The target was a TfoX N-terminal domain-containing protein from Actinomycetes.

Target sequence: MKMPKHTDEDKARFRDLVPEGPGVEVKPMFGSLGAFVNGNMFAGLFSPNIGVKLDPESLEELRGIEGSGPFGPAERPMGGYLSLPATFTDEQATAWVERAREYVATLPPKVKKPKPATKA

Starting minibinder sequence: SEEDMSEEELRRLIERLIRELIERGEEMGADKEFAEMYRRYFERMAKYYPPREFIRMLREDLREMR

This is the structural model for those sequences.
């Protein structure tokens, strides 16, 4: 049985769900997408699932909503992430993605070291 | 001309392309667990697609990752 490829439709929806704002980037990766604020990932697409990174209280709240689930490898789910329920409206999903962005924006920025600077 | 790579050569190329995808995603800031989830996904896909078709798919994905 062939596994499906991530579709343009799923990627377009993911982009629509991610709020615009300072320091926010949606990056193509793995044939899919990741969303970053100040270099830290706050949401990821693994079709059809969207995972969001949240503070502990928000994680508890989302975990109590039917249809949420772990995000990441089954035996080692990504710490601090949950998958959004498939039954969320776009408005509900957007609200949780924005909550993730707000939380992750409080974390220290993550930048790659610049290449040796700079001479030349 | 005829593509004449052995099955072993095709498997090695696929393994290299998957490694490149994962490394580039991590360089772009992907969480390691997100990248690992995709490594497993690609390893499963390699079993279901004809090798040359899968190589084309991986190269397309890699080109999107600037």
């Amino acid at each position: 049985m062939k596994m499906p490829k991530h579709t343009d439709e799923d990627k377009a929806r993911f982009r629509d769900l991610v709020p615009e704002g300072p320091g926010v980037e949606v990056k193509p990766m793995f044939g899919s997408l990741g969303a970053f604020v100040n270099g830290n990932m706050f949401a990821g697409l693994f079709s059809p699932n969207i995972g969001v990174k949240l503070d502990p209280e928000s994680l508890e709240e989302l975990r109590g909503i039917e249809g949420s689930g772990p995000f990441g490898p089954a035996e080692r789910p990504m710490g601090g992430y949950l998958s959004l329920p498939a039954t969320f409206t776009d408005e509900q999903a957007t609200a949780w993605v924005e909550r993730a962005r707000e939380y992750v924006a409080t974390l220290p920025p993550k930048v790659k070291k610049p290449k040796p600077a700079t001479k030349a | 001309s005829e593509e004449d790579m052995s099955e072993e050569e095709l498997r090695r190329l696929i393994e290299r392309l998957i490694r490149e995808l994962i490394e580039r995603g991590e360089e772009m800031g992907a969480d390691k667990e997100f990248a690992e989830m995709y490594r497993r996904y690609f390893e499963r896909m390699a079993k279901y697609y004809p090798p040359r078709e899968f190589i084309r798919m991986l190269r397309e994905d890699l080109r999107e990752m600037r």

All structures and effects described here came from computation, and none was measured by experiment.

## Trial 1: Positions 38, 64 and 65

The binder was mutated from tyrosine 38 to leucine, glutamate 64 to tyrosine and methionine 65 to tryptophan. Tyr38, on helix 2, had lain against the target's His6, Phe30, Ser32 and Phe46, hydrogen bonding to His6, Ser32 and the Leu45 backbone. On helix 3, Glu64 had formed a salt bridge with target Lys11, and Met65 had touched target Met29 and Phe30.

The variant was predicted to bind far more weakly, so the starting sequence remained the working design. No reliable complex emerged. Losing the ring, losing the salt bridge or adding bulk could each have contributed.

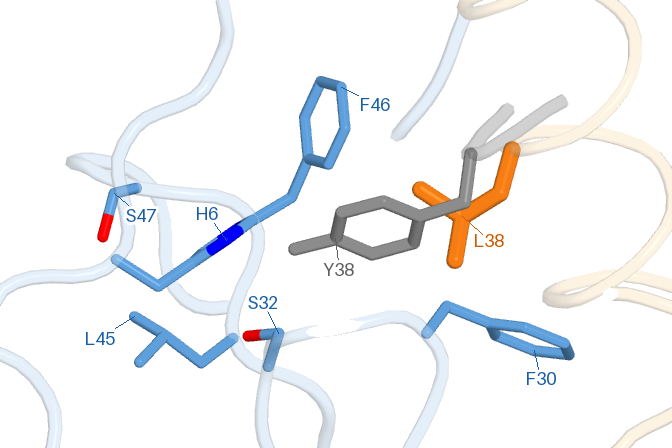
Tyrosine 38 (gray) to leucine (orange), with target residues in blue, including His6, Phe30, Ser32 and Phe46. These views use one predicted model apiece and draw its polar contacts as dashes; the description keeps to bonds found in a majority of the models.

## Trial 2: Positions 40, 41 and 48

Helix 2 received arginine 40 to glutamine, tyrosine 41 to arginine and tyrosine 48 to glutamate. Arg40 had formed a salt bridge with target Glu75, Tyr41 had rested on target Met3, His6 and Phe46, and Tyr48 had grazed target Met1.

Predicted to bind more tightly, this variant became the working design. Gln40 hydrogen bonded to Glu75, while Glu48 stayed marginal. Arg41 retained Phe46 and hydrogen bonded to the target's Ser47 backbone, so its greasy stem and polar tip may both have helped.

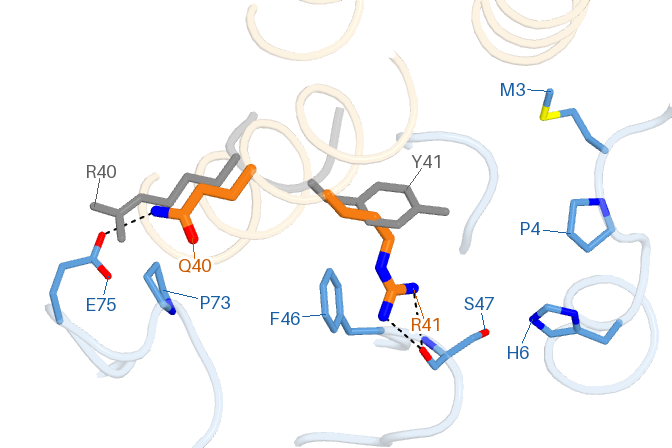
Tyrosine 41 to arginine and arginine 40 to glutamine, near target Phe46, Ser47 and Glu75.

## Trial 3: Positions 30, 49, 57 and 65

Two loop mutations, alanine 30 to leucine and tyrosine 49 to phenylalanine, accompanied methionine 57 to valine and methionine 65 to isoleucine on helix 3. On the target, Ala30 had touched Met29 and Phe30; Tyr49 had touched Met1, Met3 and Pro4; and the two methionines had met Met3 and Met29, respectively.

Predicted binding was much weaker, and the mutations were dropped. The binder could not be placed with confidence. Crowding at position 30 was one possible cause, and replacing flexible methionines with stiffer, branched residues was another.

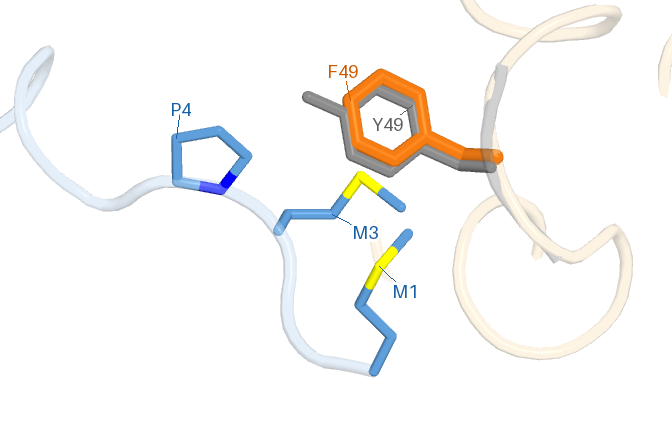
Tyrosine 49 to phenylalanine, overlaid on the working design's pose beside target Met1, Met3 and Pro4.

## Trial 4: Positions 38 and 61

Tyrosine 38 to histidine was paired with aspartate 61 to alanine on helix 3. Tyr38 had packed against target Phe30, Ser32 and Phe46, with hydrogen bonds to Ser32 and the Leu45 backbone. Asp61 had touched target Gly31.

The variant was predicted to bind about as tightly, and the working design stood. His38 kept Phe30 and Phe46 but neither hydrogen bond, and Ala61 scarcely reached the target. This suggested that a flat ring mattered more than those bonds.

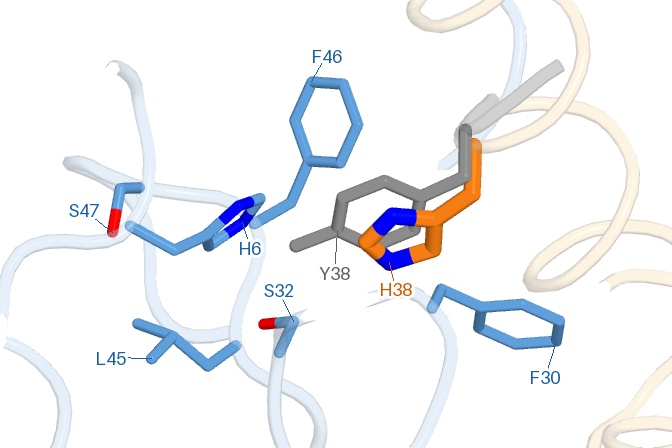
Tyrosine 38 to histidine, among target Phe30, Ser32, Leu45 and Phe46.

## Trial 5: Positions 21, 36 and 37

The mutations were leucine 21 to phenylalanine on helix 1, with glutamate 36 to arginine and methionine 37 to glutamate on helix 2. Leu21 had brushed target Phe30, and Glu36 had touched target Pro73 near the like-charged Glu75. Met37 had covered target Phe46, Phe71, Gly72 and Pro73.

This combination was predicted to bind far more weakly and was discarded. It gave no dependable structure, but the cost of burying Glu37's charge on a nonpolar patch was a plausible cause.

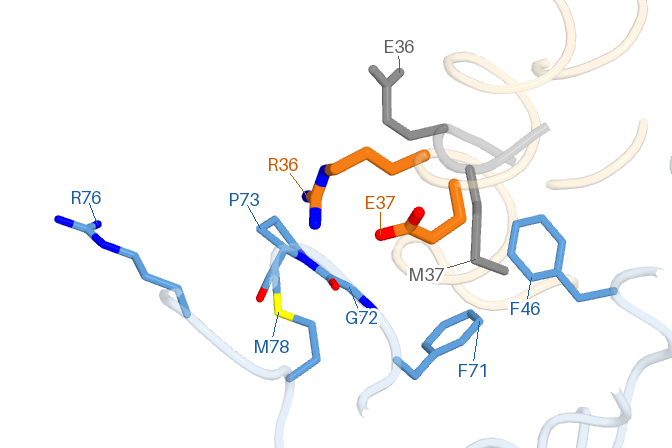
Methionine 37 to glutamate and glutamate 36 to arginine, near target Phe46, Phe71 and Pro73.

## Trial 6: Positions 38, 53 and 65

Tyrosine 38 to glutamate came with glutamate 53 to tryptophan and methionine 65 to phenylalanine. Tyr38 had sat against target Phe30, Ser32 and Phe46, while Glu53 and Met65, on helix 3, had touched target Met1 and Met29, respectively.

A large fall in predicted binding left the working design unchanged. Glu38 hydrogen bonded to target His6 but lay against both phenylalanines, probably a poor setting for a charge. Trp53 only grazed target Lys5, and Phe65 retained Met29.

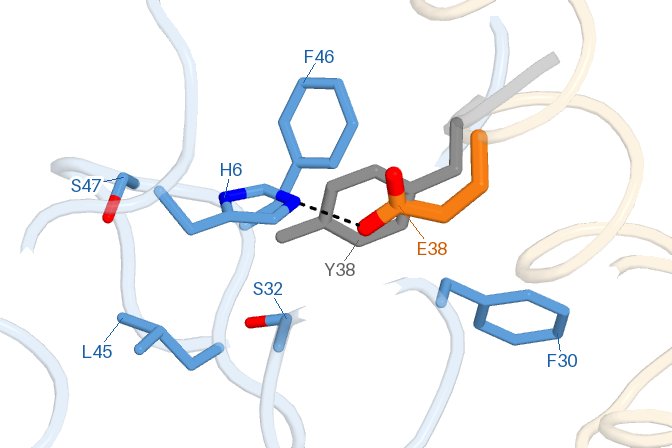
Tyrosine 38 to glutamate, beside target His6, Phe30 and Phe46.

## Trial 7: Positions 34, 37, 38 and 41

Helix 2 took phenylalanine 34 to tyrosine, methionine 37 to phenylalanine, tyrosine 38 to phenylalanine and arginine 41 to tyrosine. Phe34 had occupied a pocket of target Met29, Phe30, Met41, Gly44, Leu45, Phe71 and Met78. The other three had all touched target Phe46.

The variant was predicted to bind more weakly and was not kept. Tyr34 hydrogen bonded to the target backbone at Leu33 and Leu45 but lost Met29. Phe37 covered the same patch as methionine, Phe38 packed without hydrogen bonds, and Tyr41 bonded to the backbone of target Pro4 instead of Ser47. These contacts singled out no cause.

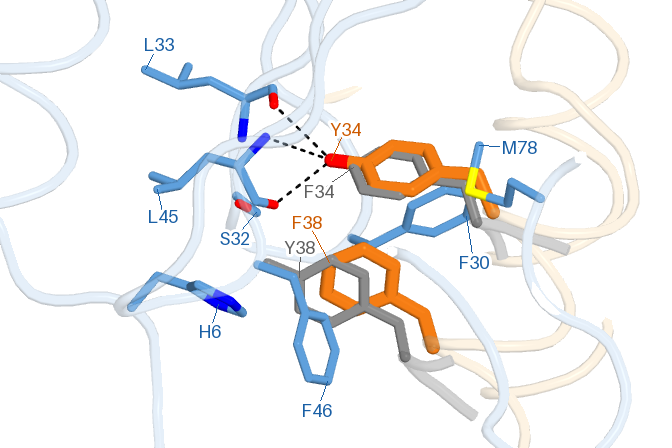
Phenylalanine 34 to tyrosine and tyrosine 38 to phenylalanine, near target Phe30, Leu33, Leu45 and Phe46.

## Trial 8: Positions 38 and 66

Tyrosine 38 to phenylalanine returned, now with arginine 66 to glutamine. Tyr38 had hydrogen bonded to target Ser32 and the Leu45 backbone, whereas the terminal Arg66 had made no lasting contact.

This pair was predicted to bind more tightly and entered the working design. Phe38 still packed against target Phe30, Ser32 and Phe46, and Gln66 remained off the interface. The gain therefore probably came from removing the hydroxyl, whose hydrogen bonds may not have repaid the cost of taking it out of water.

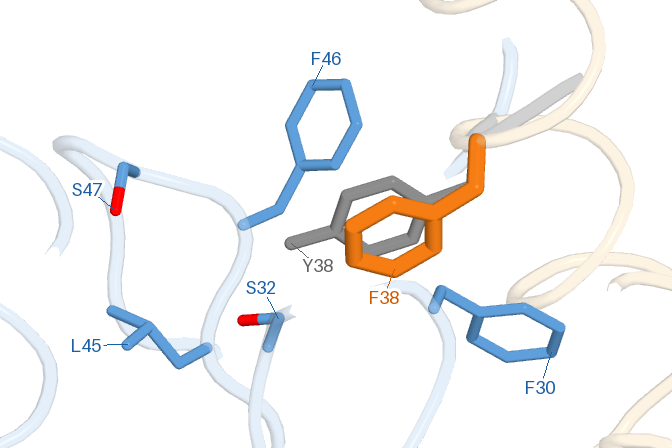
Tyrosine 38 to phenylalanine, among target Phe30, Ser32 and Phe46.

## Trial 9: Positions 27 and 41

Glutamate 27 to tryptophan, on helix 1, was combined with arginine 41 to valine. Glu27 had only brushed target Lys112, and Arg41 had engaged target Phe46 and the Ser47 backbone.

Weaker binding was predicted, and neither mutation was retained. Trp27 lay along the target's tail from Lys112 to Pro116 and made backbone hydrogen bonds. Val41 kept only Phe46, and the salt bridge from binder Glu64 to target Lys11 disappeared. Contacts with a probably mobile tail may have been too little compensation.

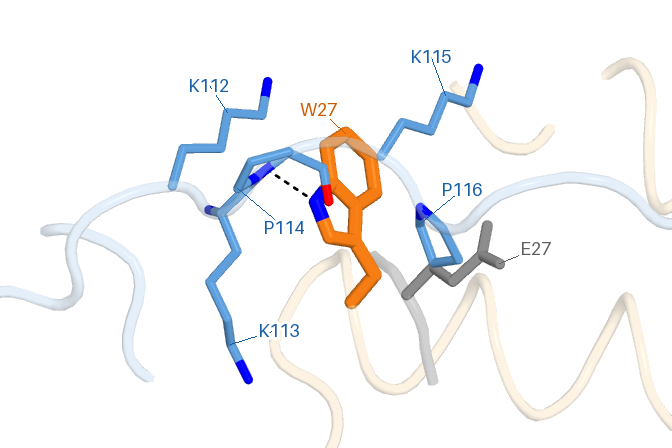
Glutamate 27 to tryptophan, alongside target Lys112 to Pro116.

## Trial 10: Positions 53 and 61

Helix 3 received glutamate 53 to aspartate and aspartate 61 to alanine. Glu53 had held no persistent contact in this working design, and Asp61 had touched target Gly31.

Predicted binding hardly changed, so the working design stayed. Asp53 found no partner, and Ala61 merely skimmed target Phe30 and Gly31, suggesting that both positions were peripheral.

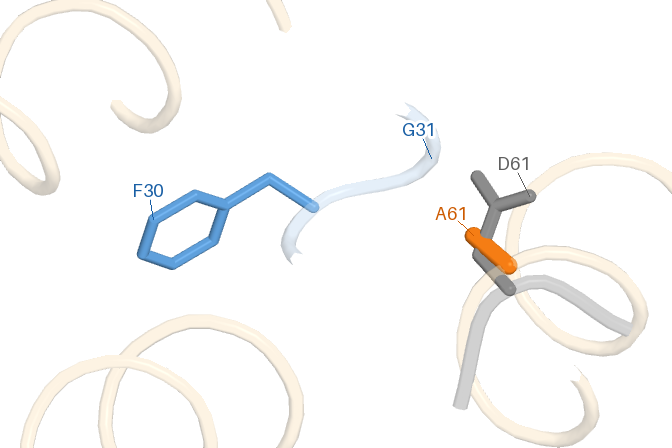
Aspartate 61 to alanine, near target Phe30 and Gly31.

## Trial 11: Positions 21, 31, 33 and 61

This trial combined leucine 21 to valine, aspartate 31 to proline, glutamate 33 to glycine and aspartate 61 to alanine. Asp31, in the loop before helix 2, had touched target Met78, and Glu33, within that helix, had touched target Pro73, Arg76 and Met78. Leu21 had grazed target Phe30, and Asp61 had met target Gly31.

The variant was predicted to bind more tightly, and all four mutations were carried forward. Val21 settled against Phe30 and Pro31 against target Met41 and Met78, while Gly33 and Ala61 made only glancing contact. Proline may have suited the nonpolar methionines and stiffened the loop, although its share was not isolated.

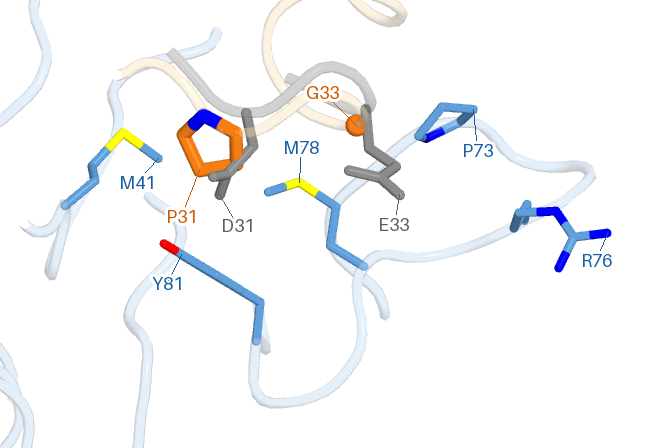
Aspartate 31 to proline and glutamate 33 to glycine, near target Met41, Pro73 and Met78.

## Trial 12: Positions 27, 34 and 38

The mutations were glutamate 27 to glutamine, phenylalanine 34 to tyrosine and phenylalanine 38 to tryptophan. Glu27 had lacked a stable partner, Phe34 had filled its pocket, and Phe38 had touched target Phe30, Ser32 and Phe46.

With binding predicted to be much the same, the variant was set aside. Both new rings preserved the packing, and Tyr34 added hydrogen bonds to the target backbone at Leu33 and Leu45. Gln27 made a backbone hydrogen bond with target Lys112. Both aromatic sites apparently tolerated somewhat larger side chains.

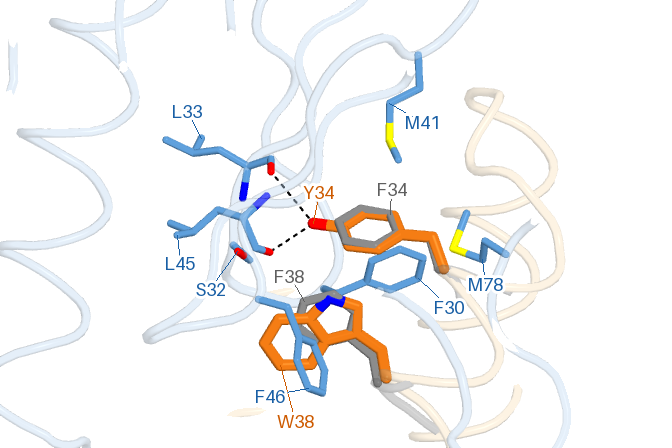
Phenylalanine 34 to tyrosine and phenylalanine 38 to tryptophan, among target Phe30, Leu33, Leu45 and Phe46.

## Trial 13: Positions 30 and 37

Alanine 30 to tryptophan was paired with methionine 37 to leucine. Ala30 had sat against target Met29 and Phe30, and Met37 had spanned target Phe46, Phe71, Gly72 and Pro73.

The pair was predicted to bind far more weakly and was dropped. Trp30 reached additional target residues, including Phe36 and Met41, but binder Phe34 lost Met29 and Phe30, and Leu37 lost Phe71. The bulky tryptophan may have unseated Phe34, while the shorter leucine covered less of its patch.

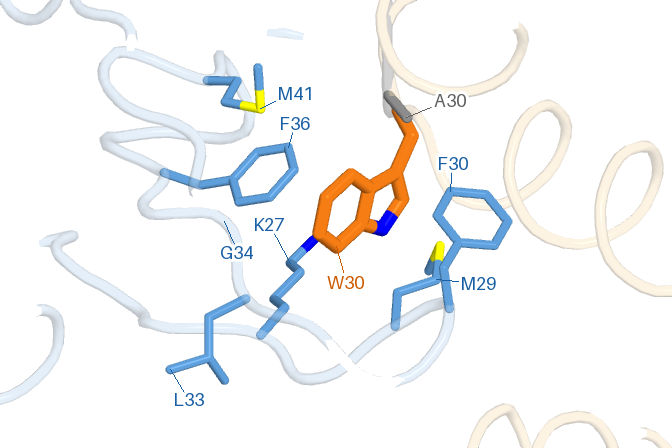
Alanine 30 to tryptophan, beside target Met29, Phe30, Phe36 and Met41.

## Trial 14: Positions 2, 34, 41 and 53

Glutamate 2 to threonine joined phenylalanine 34 to tyrosine, arginine 41 to asparagine and glutamate 53 to aspartate. Glu2, near the binder's amino terminus, had been off the interface, and Phe34 had occupied its pocket. Arg41 had engaged target Phe46 and Ser47, and Glu53 had touched target Met1.

No clear change in binding was predicted, and the working design stood. Tyr34 again bonded to the backbone of target Leu33 and Leu45, and Asp53 to that of Met1. Asn41 kept Phe46 but lost Ser47. These hydrogen bonds perhaps mattered little or offset one another.

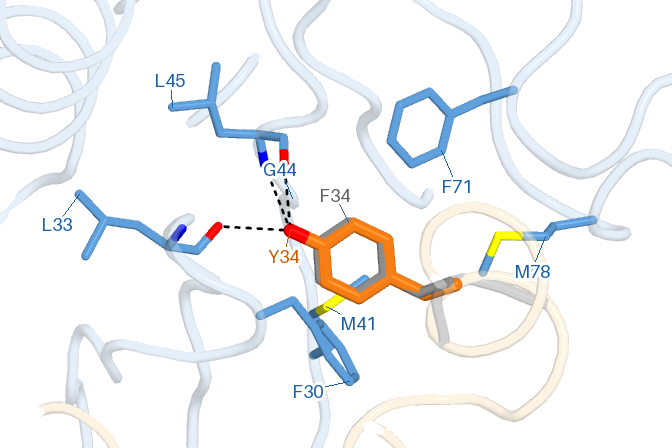
Phenylalanine 34 to tyrosine, among target Leu33, Met41, Leu45 and Phe71.

## Trial 15: Positions 24, 27 and 41

Arginine 24 to phenylalanine and glutamate 27 to leucine, on helix 1, came with arginine 41 to glutamate. Only Arg41 had made steady contacts, with target Phe46 and Ser47.

The variant was predicted to bind about equally well and was not adopted. Phe24 and Leu27 reached the target's tail around Pro116, and Glu41 kept Phe46 while hydrogen bonding to target His6. Lost packing on target Met29 and Phe30 may have cancelled any gain.

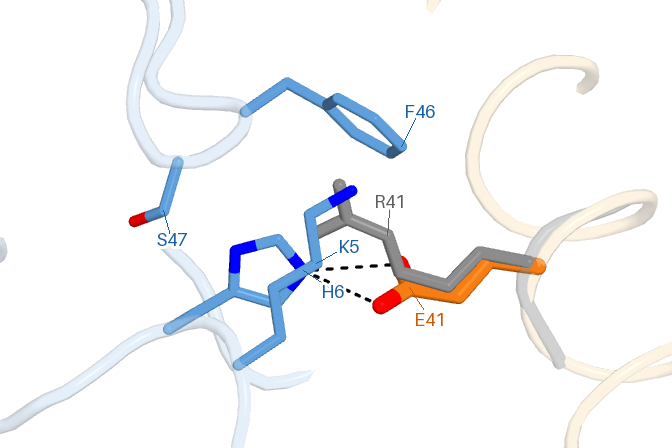
Arginine 41 to glutamate, near target His6, Phe46 and Ser47.

## Trial 16: Positions 21, 33 and 35

Three side chains grew: valine 21 to methionine, glycine 33 to methionine and alanine 35 to leucine. Val21 and the helix 2 residue Ala35 had both touched target Phe30, while Gly33 had skimmed target Pro73 and Met78.

Predicted to bind more weakly, the variant was discarded. Met21 and Leu35 still met Phe30, and Met33 lay against target Pro73, Arg76 and Met78. The contacts did not explain the loss, though crowding around Phe30 was possible.

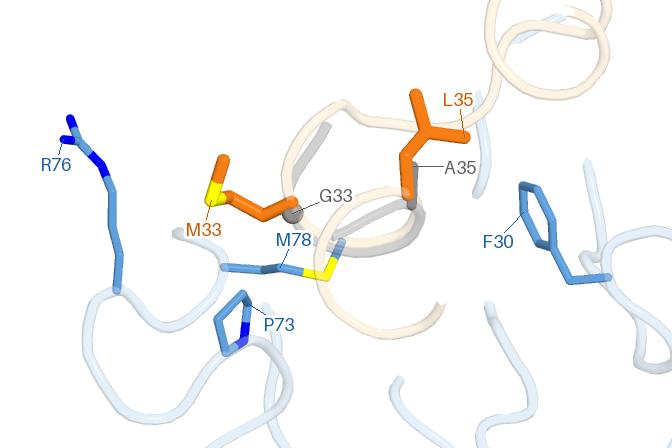
Glycine 33 to methionine and alanine 35 to leucine, near target Phe30, Pro73, Arg76 and Met78.

## The resulting design

The best design arose in trial 11 and carried the mutations of trials 2, 8 and 11. It was predicted to bind far more tightly than the start, with a confidently modelled interface.

Final sequence: SEEDMSEEELRRLIERLIREVIERGEEMGAPKGFAEMFRQRFERMAKEYPPREFIRMLREALREMQ

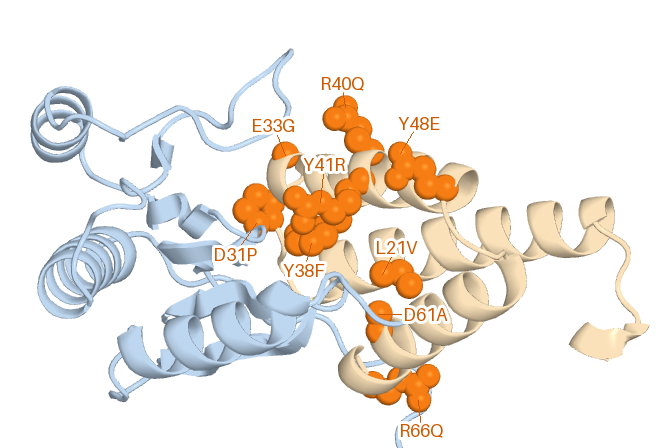
The final complex, with the target pale blue, the binder pale orange and side chains that differ from the start as orange spheres.

The predictions favored a nonpolar face on binder helix 2, set against the target's Met29, Phe30, Phe46 and Phe71. Phe34, Met37 and Phe38 formed its core. Position 38 favored an aromatic ring with no need for a hydroxyl, and tyrosine at 34 brought no evident gain. Every replacement of Met37 accompanied weaker predicted binding, though always alongside other mutations.

Around this core, the favored design had alanines at 30 and 35, valine at 21 and proline at 31. Polar Gln40, Arg41 and Glu64 met target Glu75, Ser47 and Lys11, and position 41 appeared to accept other polar residues. The predictions argued against charge at 37 or 38, bulk at 30 and possibly 35, and contacts with the target's tail gained at the expense of the existing interface.